Designing a minibinder against a MarR family regulator

How does a small protein hold on to a surface crowded with charge? Our target is a MarR family transcriptional regulator from Pseudomonadota, and the site mixes arginines and lysines with aromatic and aliphatic side chains. Charged groups give up water when buried, so a binder must offer something in return while also fitting the greasier patches. Every structure and outcome here is computed, and none has been checked by experiment.

The target sequence: MFTVQRIYAYRPDPEQTAVFIDRLYPRGIRKEVFATALWLKDITPSANLRRWYHENPAEHFDGFVSRYHEELHGDTEQTAIRQLLELERQHGSILLLTAVKDPHHSHVSALEQFLGTSFEYRD

The starting binder, 86 residues long: HFTEEQIEIVYENSDDFLEIAEEYFDYLEKKGLHHHKKGEMTRKEFEKLKKEFLELLAKGDEKKAKKILGKLPNEIYPQMGDEWSL

Structure prediction before any mutation:
Amino acid sequence: MFTVQRIYAYRPDPEQTAVFIDRLYPRGIRKEVFATALWLKDITPSANLRRWYHENPAEHFDGFVSRYHEELHGDTEQTAIRQLLELERQHGSILLLTAVKDPHHSHVSALEQFLGTSFEYRD
Amino acid sequence: HFTEEQIEIVYENSDDFLEIAEEYFDYLEKKGLHHHKKGEMTRKEFEKLKKEFLELLAKGDEKKAKKILGKLPNEIYPQMGDEWSL
Repeated sequence: MFTVQRIYAYRPDPEQTAVFIDRLYPRGIRKEVFATALWLKDITPSANLRRWYHENPAEHFDGFVSRYHEELHGDTEQTAIRQLLELERQHGSILLLTAVKDPHHSHVSALEQFLGTSFEYRD
Repeated sequence: HFTEEQIEIVYENSDDFLEIAEEYFDYLEKKGLHHHKKGEMTRKEFEKLKKEFLELLAKGDEKKAKKILGKLPNEIYPQMGDEWSL
């Protein structure tokens, strides 16, 4: 099972496997806190795609989702996906961390759609 | 200016940070802000520091490279934050 939480509300717990799924290091997060999570950078949107989306977020979001799904078929991204799914199989519950303010309309929800599973979004 | 911890984070992620800095200056130019606040770093000044940083990085001079990063404006650092994290 995957649970989504903003990294700013994250409290490290040795019993919880946490995976950070943003491309960029989260602003204001101390290294000691960040080190408790696995940074799965290879599952994230490319720098070029991220820049294109931010040129016009409202107009580009649907295109962003489609292009991100295309990227997720890449060898590097597929290796990261297999790693994530194996962690879920081993631990049963994975906490996905993001800095995004609205994970429901982001690369997080696009990843959820690609995997064909439901994420539980935490406040 | 950056804290010591922020310099470490930026140094360890310098490729991403330099790309964000390019986006910041591209944004300023797109908005017709050919110059920004008085005393703020210009694109020309940024490009000079970027070149110096990359040269020091290639030499393996971590200490001097980190000093260059400490000269970069704090305005760029927030672009590594919440709404640009995708």

The binder meets the target through its first helix, its fourth helix and its tail. Each step makes one or two replacements in the running best and is compared with it.

We begin with N13D in the first helix, where the asparagine rests against the target's W39. The variant ranks far worse, and no reliable pose emerges. Aspartate is almost the same shape, so the likely cost is putting a negative charge beside an aromatic ring. We keep the starting design.

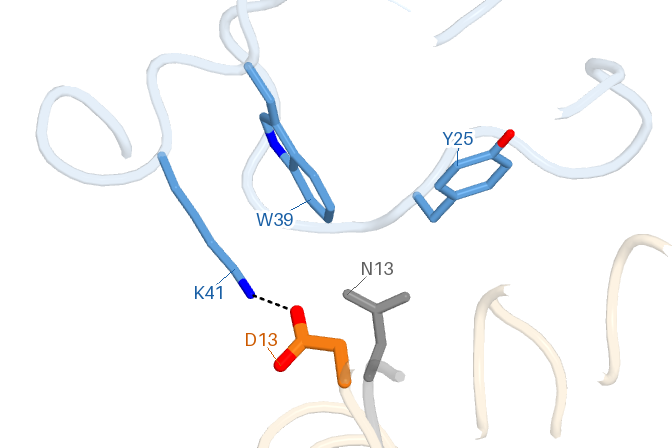
N13D near the target's Y25, W39 and K41, with the old side chain in gray, the new one in orange and target residues in blue. Throughout, dashed lines are the polar contacts of just the one model drawn; the text goes by what most predictions agree on, which may be fewer bonds.

The next step combines I9M and L86Y. I9 lies against the target's Y25 and K31, while the terminal L86 nestles among its R50, Y53, H54, F64, S106 and H107. Computed binding drops sharply. With no trustworthy model of the complex, we cannot tell whether the flexible methionine or the bulkier tyrosine is responsible.

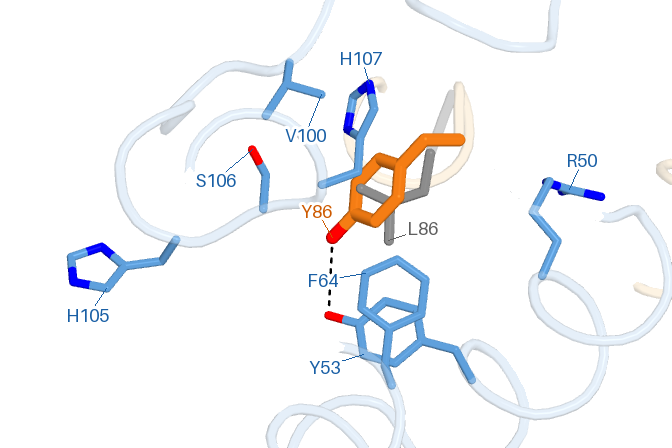
L86Y among target residues including R50, Y53, F64 and H107.

Now take E5H. This first-helix glutamate leans on the target's R30, forms a salt bridge with it, and hydrogen-bonds to the backbone of the target's K31. The replacement is expected to hurt badly, leaving the binder without a convincing placement. Histidine, shorter and mostly neutral, probably cannot reproduce those interactions.

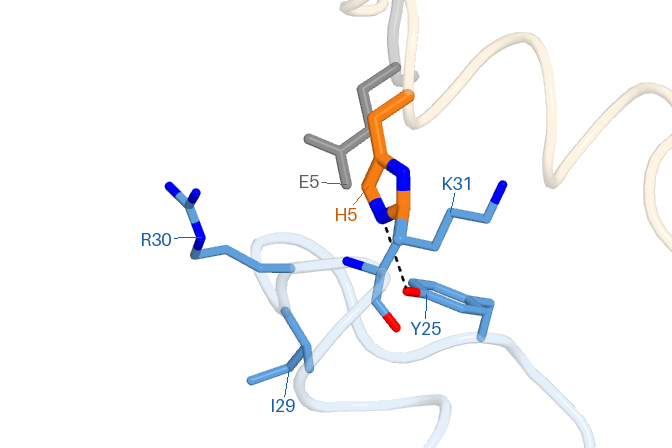
E5H beside the target's I29, R30 and K31.

In D16R with L86Q, the aspartate starts out paired with the target's R23 and K41 and touching its L24, and the leucine sits in its largely aromatic pocket. This variant ranks much worse, with no dependable pose. An arginine facing positive partners is a plausible cause, although the polar glutamine may contribute too.

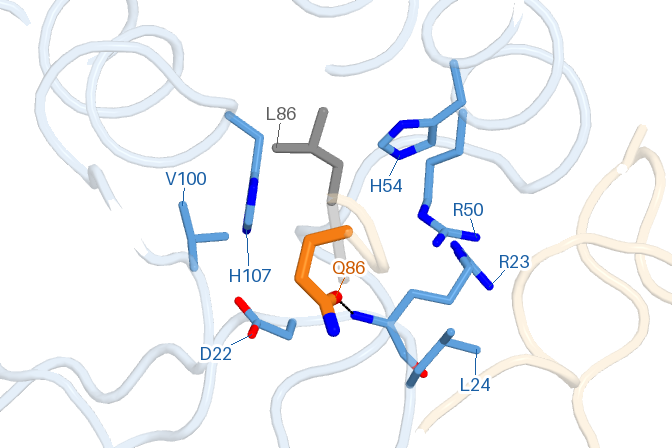
L86Q with the target's R23, L24, R50, H54 and H107 nearby.

E5K and E19V replace first-helix glutamates that form salt bridges, E5 with the target's R30 and E19 with its R23 and R51. Together they are predicted to diminish binding greatly. The model settles on no clear arrangement, perhaps because reversing one charge and removing another weakens the attraction to these arginines. The starting design remains the running best.

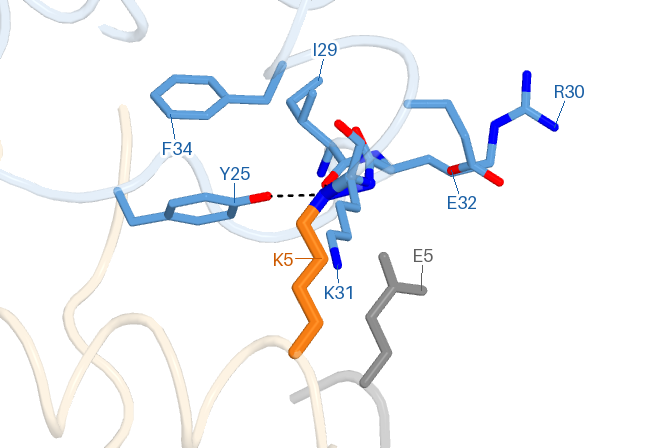
E5K near the target's R30, K31 and E32.

We move to the fourth helix for W84M. The tryptophan lies against the target's H54, and its backbone hydrogen-bonds to the target's R50. Computed binding goes up, and we carry M84 forward. The methionine's backbone bonds to H54 instead, binder G81 and E83 gain backbone bonds to the target's R27 and K101, and binder E8 pairs with the target's K31. Binder Y77 and L86 each lose some packing. A slimmer, flexible side chain may let the neighboring backbone settle against the target.

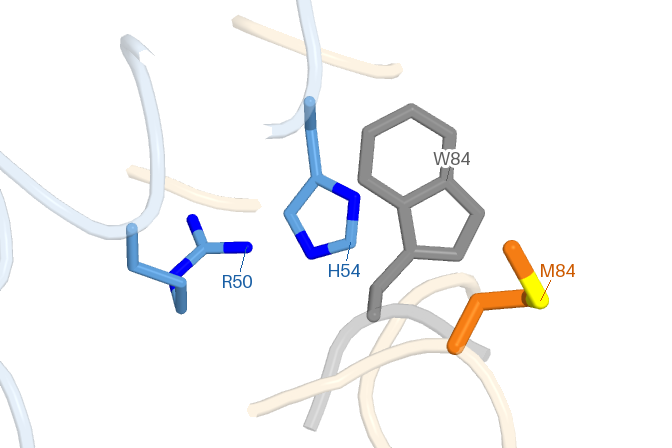
W84M beside the target's R50 and H54.

Next come E5G and E83W. E5 holds the target's R30 and K31, while E83 pairs with its R6 and meets its K101 through packing and a backbone bond. The combination ranks worse. In a shifted pose, the tryptophan reaches the target's H54, but the glycine only grazes its K31. The new aromatic contact seems not to repay the lost polar ones, so we keep both glutamates.

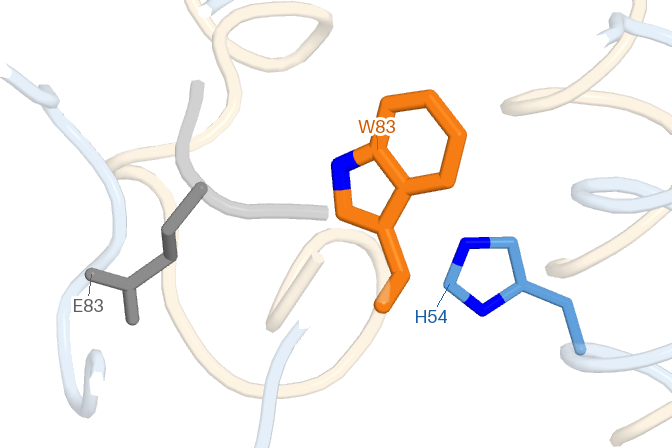
E83W and the target's H54, with the old binder overlaid on the new pose.

P78N changes a fourth-helix proline that only brushes the target's R27. This replacement is expected to help, and it joins M84 in the running best. Residue 78 now makes a backbone hydrogen bond to R27, binder Y77 and M80 pack against the target's R27 and Y25, and binder D82 pairs with its R6. Backbone bonds gained at 81, 83 and 84 with W84M disappear. Releasing proline's ring constraint probably lets this stretch find a better fit.

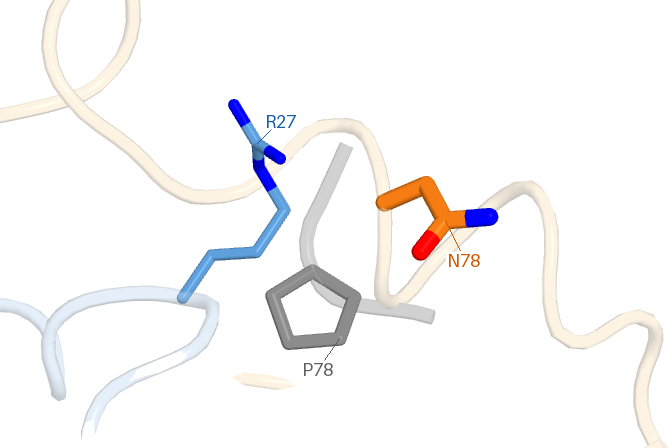
P78N and the target's R27, with the old binder overlaid on the new pose.

Consider E5N with L86F. E5 still holds the target's R30 and K31, and L86 contacts its Y53, F64, S106 and H107, with a backbone bond to its R23. Computed binding falls steeply, and neither replacement stays. The phenylalanine keeps those packing partners and adds the target's V100, whereas the asparagine finds no lasting contact. That points toward position 5, without proving it.

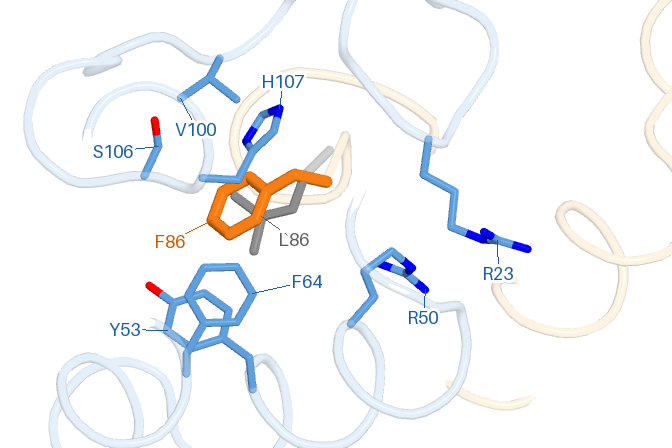
L86F among the target's Y53, F64, V100, S106 and H107.

E12M and S85L act on opposite ends of the binder. E12 forms a salt bridge with the target's K31, and the backbone of S85 bonds to its H54. The pair is predicted to diminish binding severely, and no credible complex results. Either losing the charge pair or crowding the tail could be to blame.

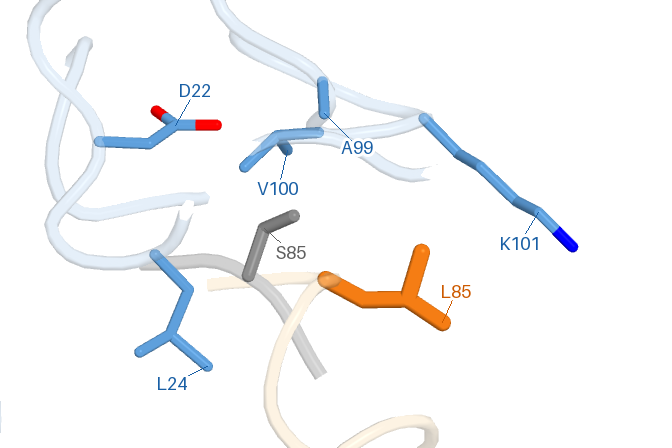
S85L near the target's D22, L24, V100 and K101.

E5D keeps the charge but shortens the side chain that reaches the target's R30 and K31. It ranks far worse. Aspartate hardly meets either residue, and farther away binder D16 loses its salt bridge to the target's R23 and binder M80 leaves its Y25. Charge alone appears insufficient here: glutamate's reach seems to matter too, and we retain it.

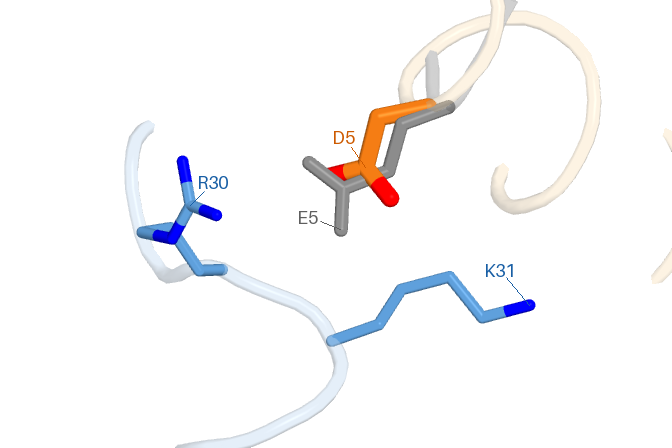
E5D beside the target's R30 and K31.

Back in the fourth helix, we try N78M and G81E. N78 has its backbone bond to the target's R27, and G81 skims its Y8, R27 and A99. The pair is expected to hurt a great deal, and it yields no reliable pose. There may be no room for a side chain at 81, but the methionine could also be the problem.

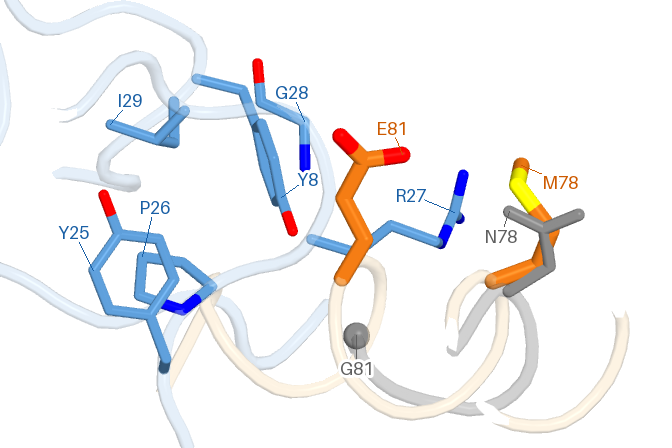
G81E and N78M near the target's Y8, Y25 and R27, with the variant overlaid on the earlier pose.

Now E83Y comes with L86R. At this point E83 makes a backbone bond to the target's H54, and L86 still occupies the pocket by its Y53 and F64. The pair is predicted to boost binding, and both enter the running best. The pose shifts, and tyrosine keeps the backbone bond while adding packing and another hydrogen bond to H54. The arginine sits outside the pocket, barely contacting the target. Binder N13 gains a bond to the target's K41, and binder E19 switches from its R51 to its R50. The tyrosine and the repositioned first helix may explain the gain, but neither replacement is tested alone.

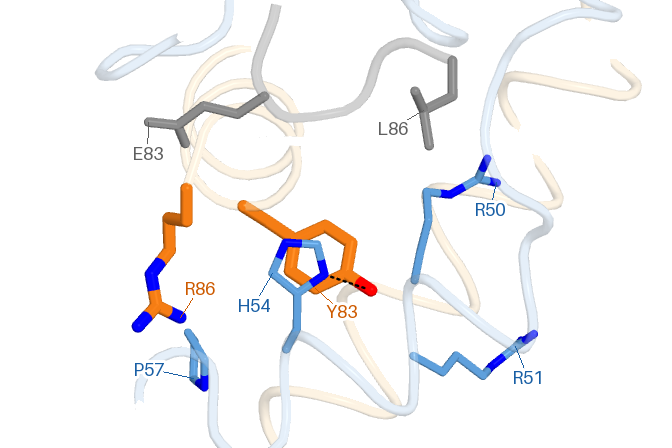
E83Y and L86R near the target's R50, R51, H54 and P57, with the old binder overlaid on the new pose.

We turn to E23I with R86M. Binder E23 lies against the target's A47 and R51 and pairs with its R50, while R86 just grazes its Y53, H54 and P57. Computed binding goes down heavily. Methionine enters the pocket and isoleucine preserves the packing, but both binder E23 and E19 lose their salt bridges to R50. Filling the pocket apparently does not compensate.

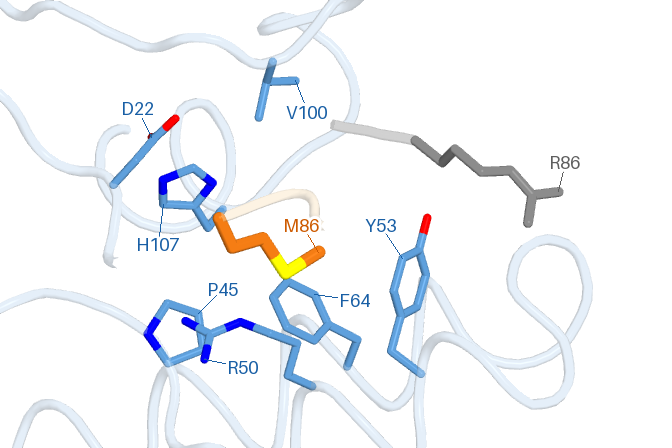
R86M among the target's P45, R50, Y53, F64 and H107, with the old binder overlaid on the new pose.

Y83E with R86M replaces the tyrosine bonded to and packed against the target's H54, along with the loosely placed arginine. The result ranks worse. Methionine again fills the pocket, glutamate pairs with the target's K101, and the pose shifts, costing binder N13 its bond to the target's K41. This fits a useful role for tyrosine, though the two effects remain entangled.

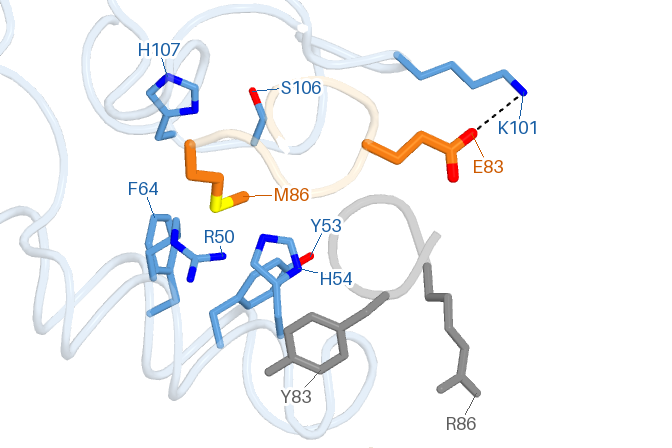
Y83E and R86M near the target's Y53, H54, F64 and K101, with the old binder overlaid on the new pose.

Y27R alters a first-helix tyrosine that also rests on the target's H54. It is predicted to diminish binding markedly. Arginine makes no stable contact, the binder moves, and its N13 again loses the target's K41. The ring probably helps hold this orientation, which a flexible positive side chain near the target's arginines fails to do.

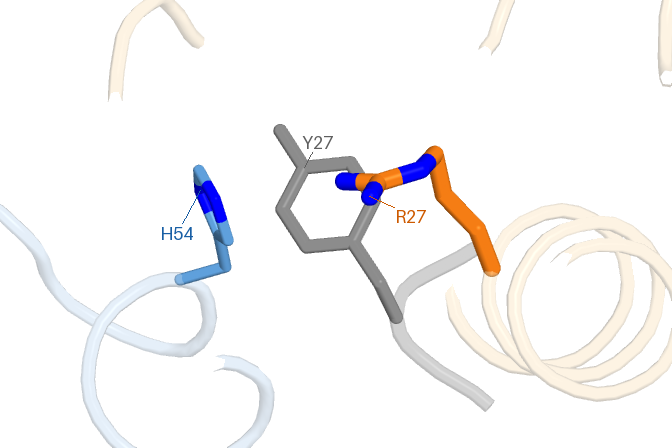
Y27R beside the target's H54.

Take E23I together with Y83E, replacing a binder partner of the target's R50 and another of its H54. This design ranks much worse. The pose shifts, isoleucine touches only the target's R51, and glutamate keeps just the backbone bond to H54. Both pairs containing E23I fare worse than Y83E with R86M, which suggests that the acid at 23 matters. The running best is unchanged.

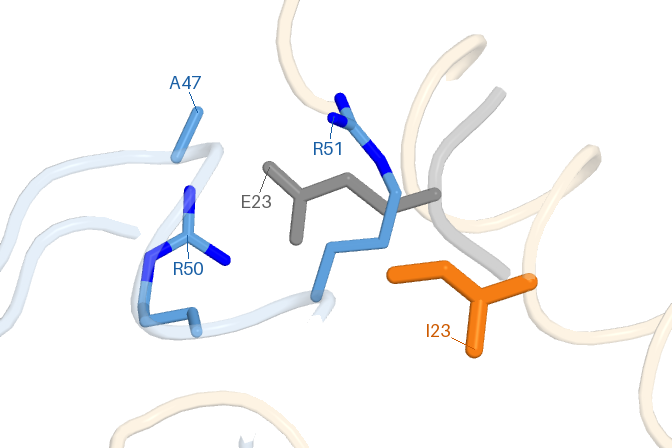
E23I near the target's A47, R50 and R51.

E8D shortens a first-helix glutamate that now makes only glancing contact with the target's K31. Computed binding stays about level, and we keep E8. Aspartate is just as peripheral, so there is presumably little to gain or lose.

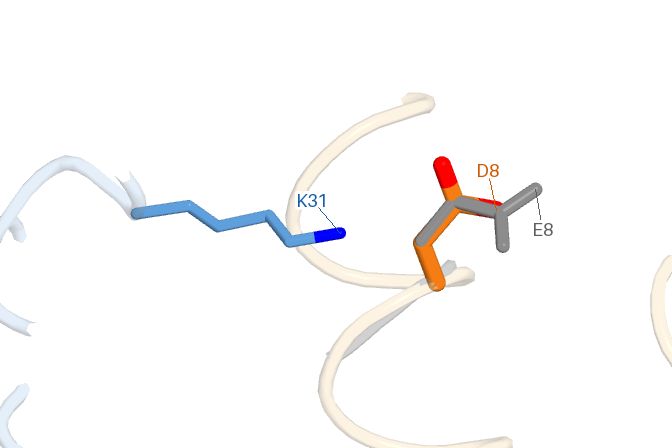
E8D beside the target's K31.

The best design overall carries W84M, P78N, E83Y and L86R. It ranks far better than the start, with a confidently predicted interface.

Its sequence: HFTEEQIEIVYENSDDFLEIAEEYFDYLEKKGLHHHKKGEMTRKEFEKLKKEFLELLAKGDEKKAKKILGKLPNEIYNQMGDYMSR

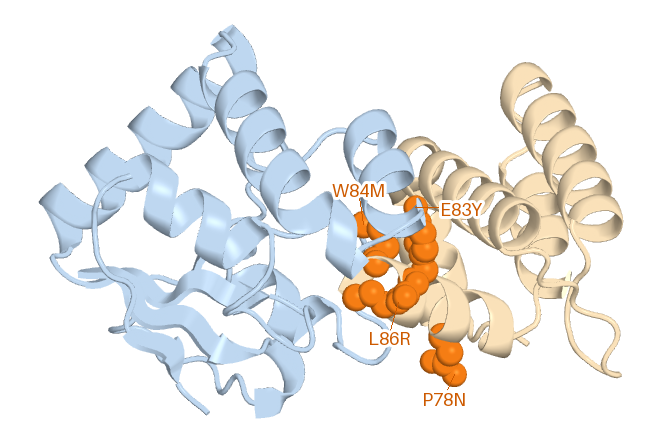
The final complex, with the target in pale blue, the binder in pale orange and the side chains that differ from the start as orange spheres.

So what does this target want? Along the first helix, the predictions favor well-placed acids: a full-length glutamate at 5 by the target's R30 and K31, E12 for its K31, D16 for its R23 and K41, and E19 and E23 for its R50. Only position 5 among these is tested alone. Between them, I9 and I20 supply nonpolar packing, and the neutral N13 meets the target's W39 and K41.

Toward the other end, the predictions favor tyrosines at 27 and 83 against the target's H54, asparagine over proline at 78 by its R27, and methionine over tryptophan at 84, where it finally rests on the target's L24 and R50. Filling the pocket from position 86 appears optional. They argue against shortening E5, putting an acid at 13, or trading the helix's acids and Y27 for positive or greasy side chains.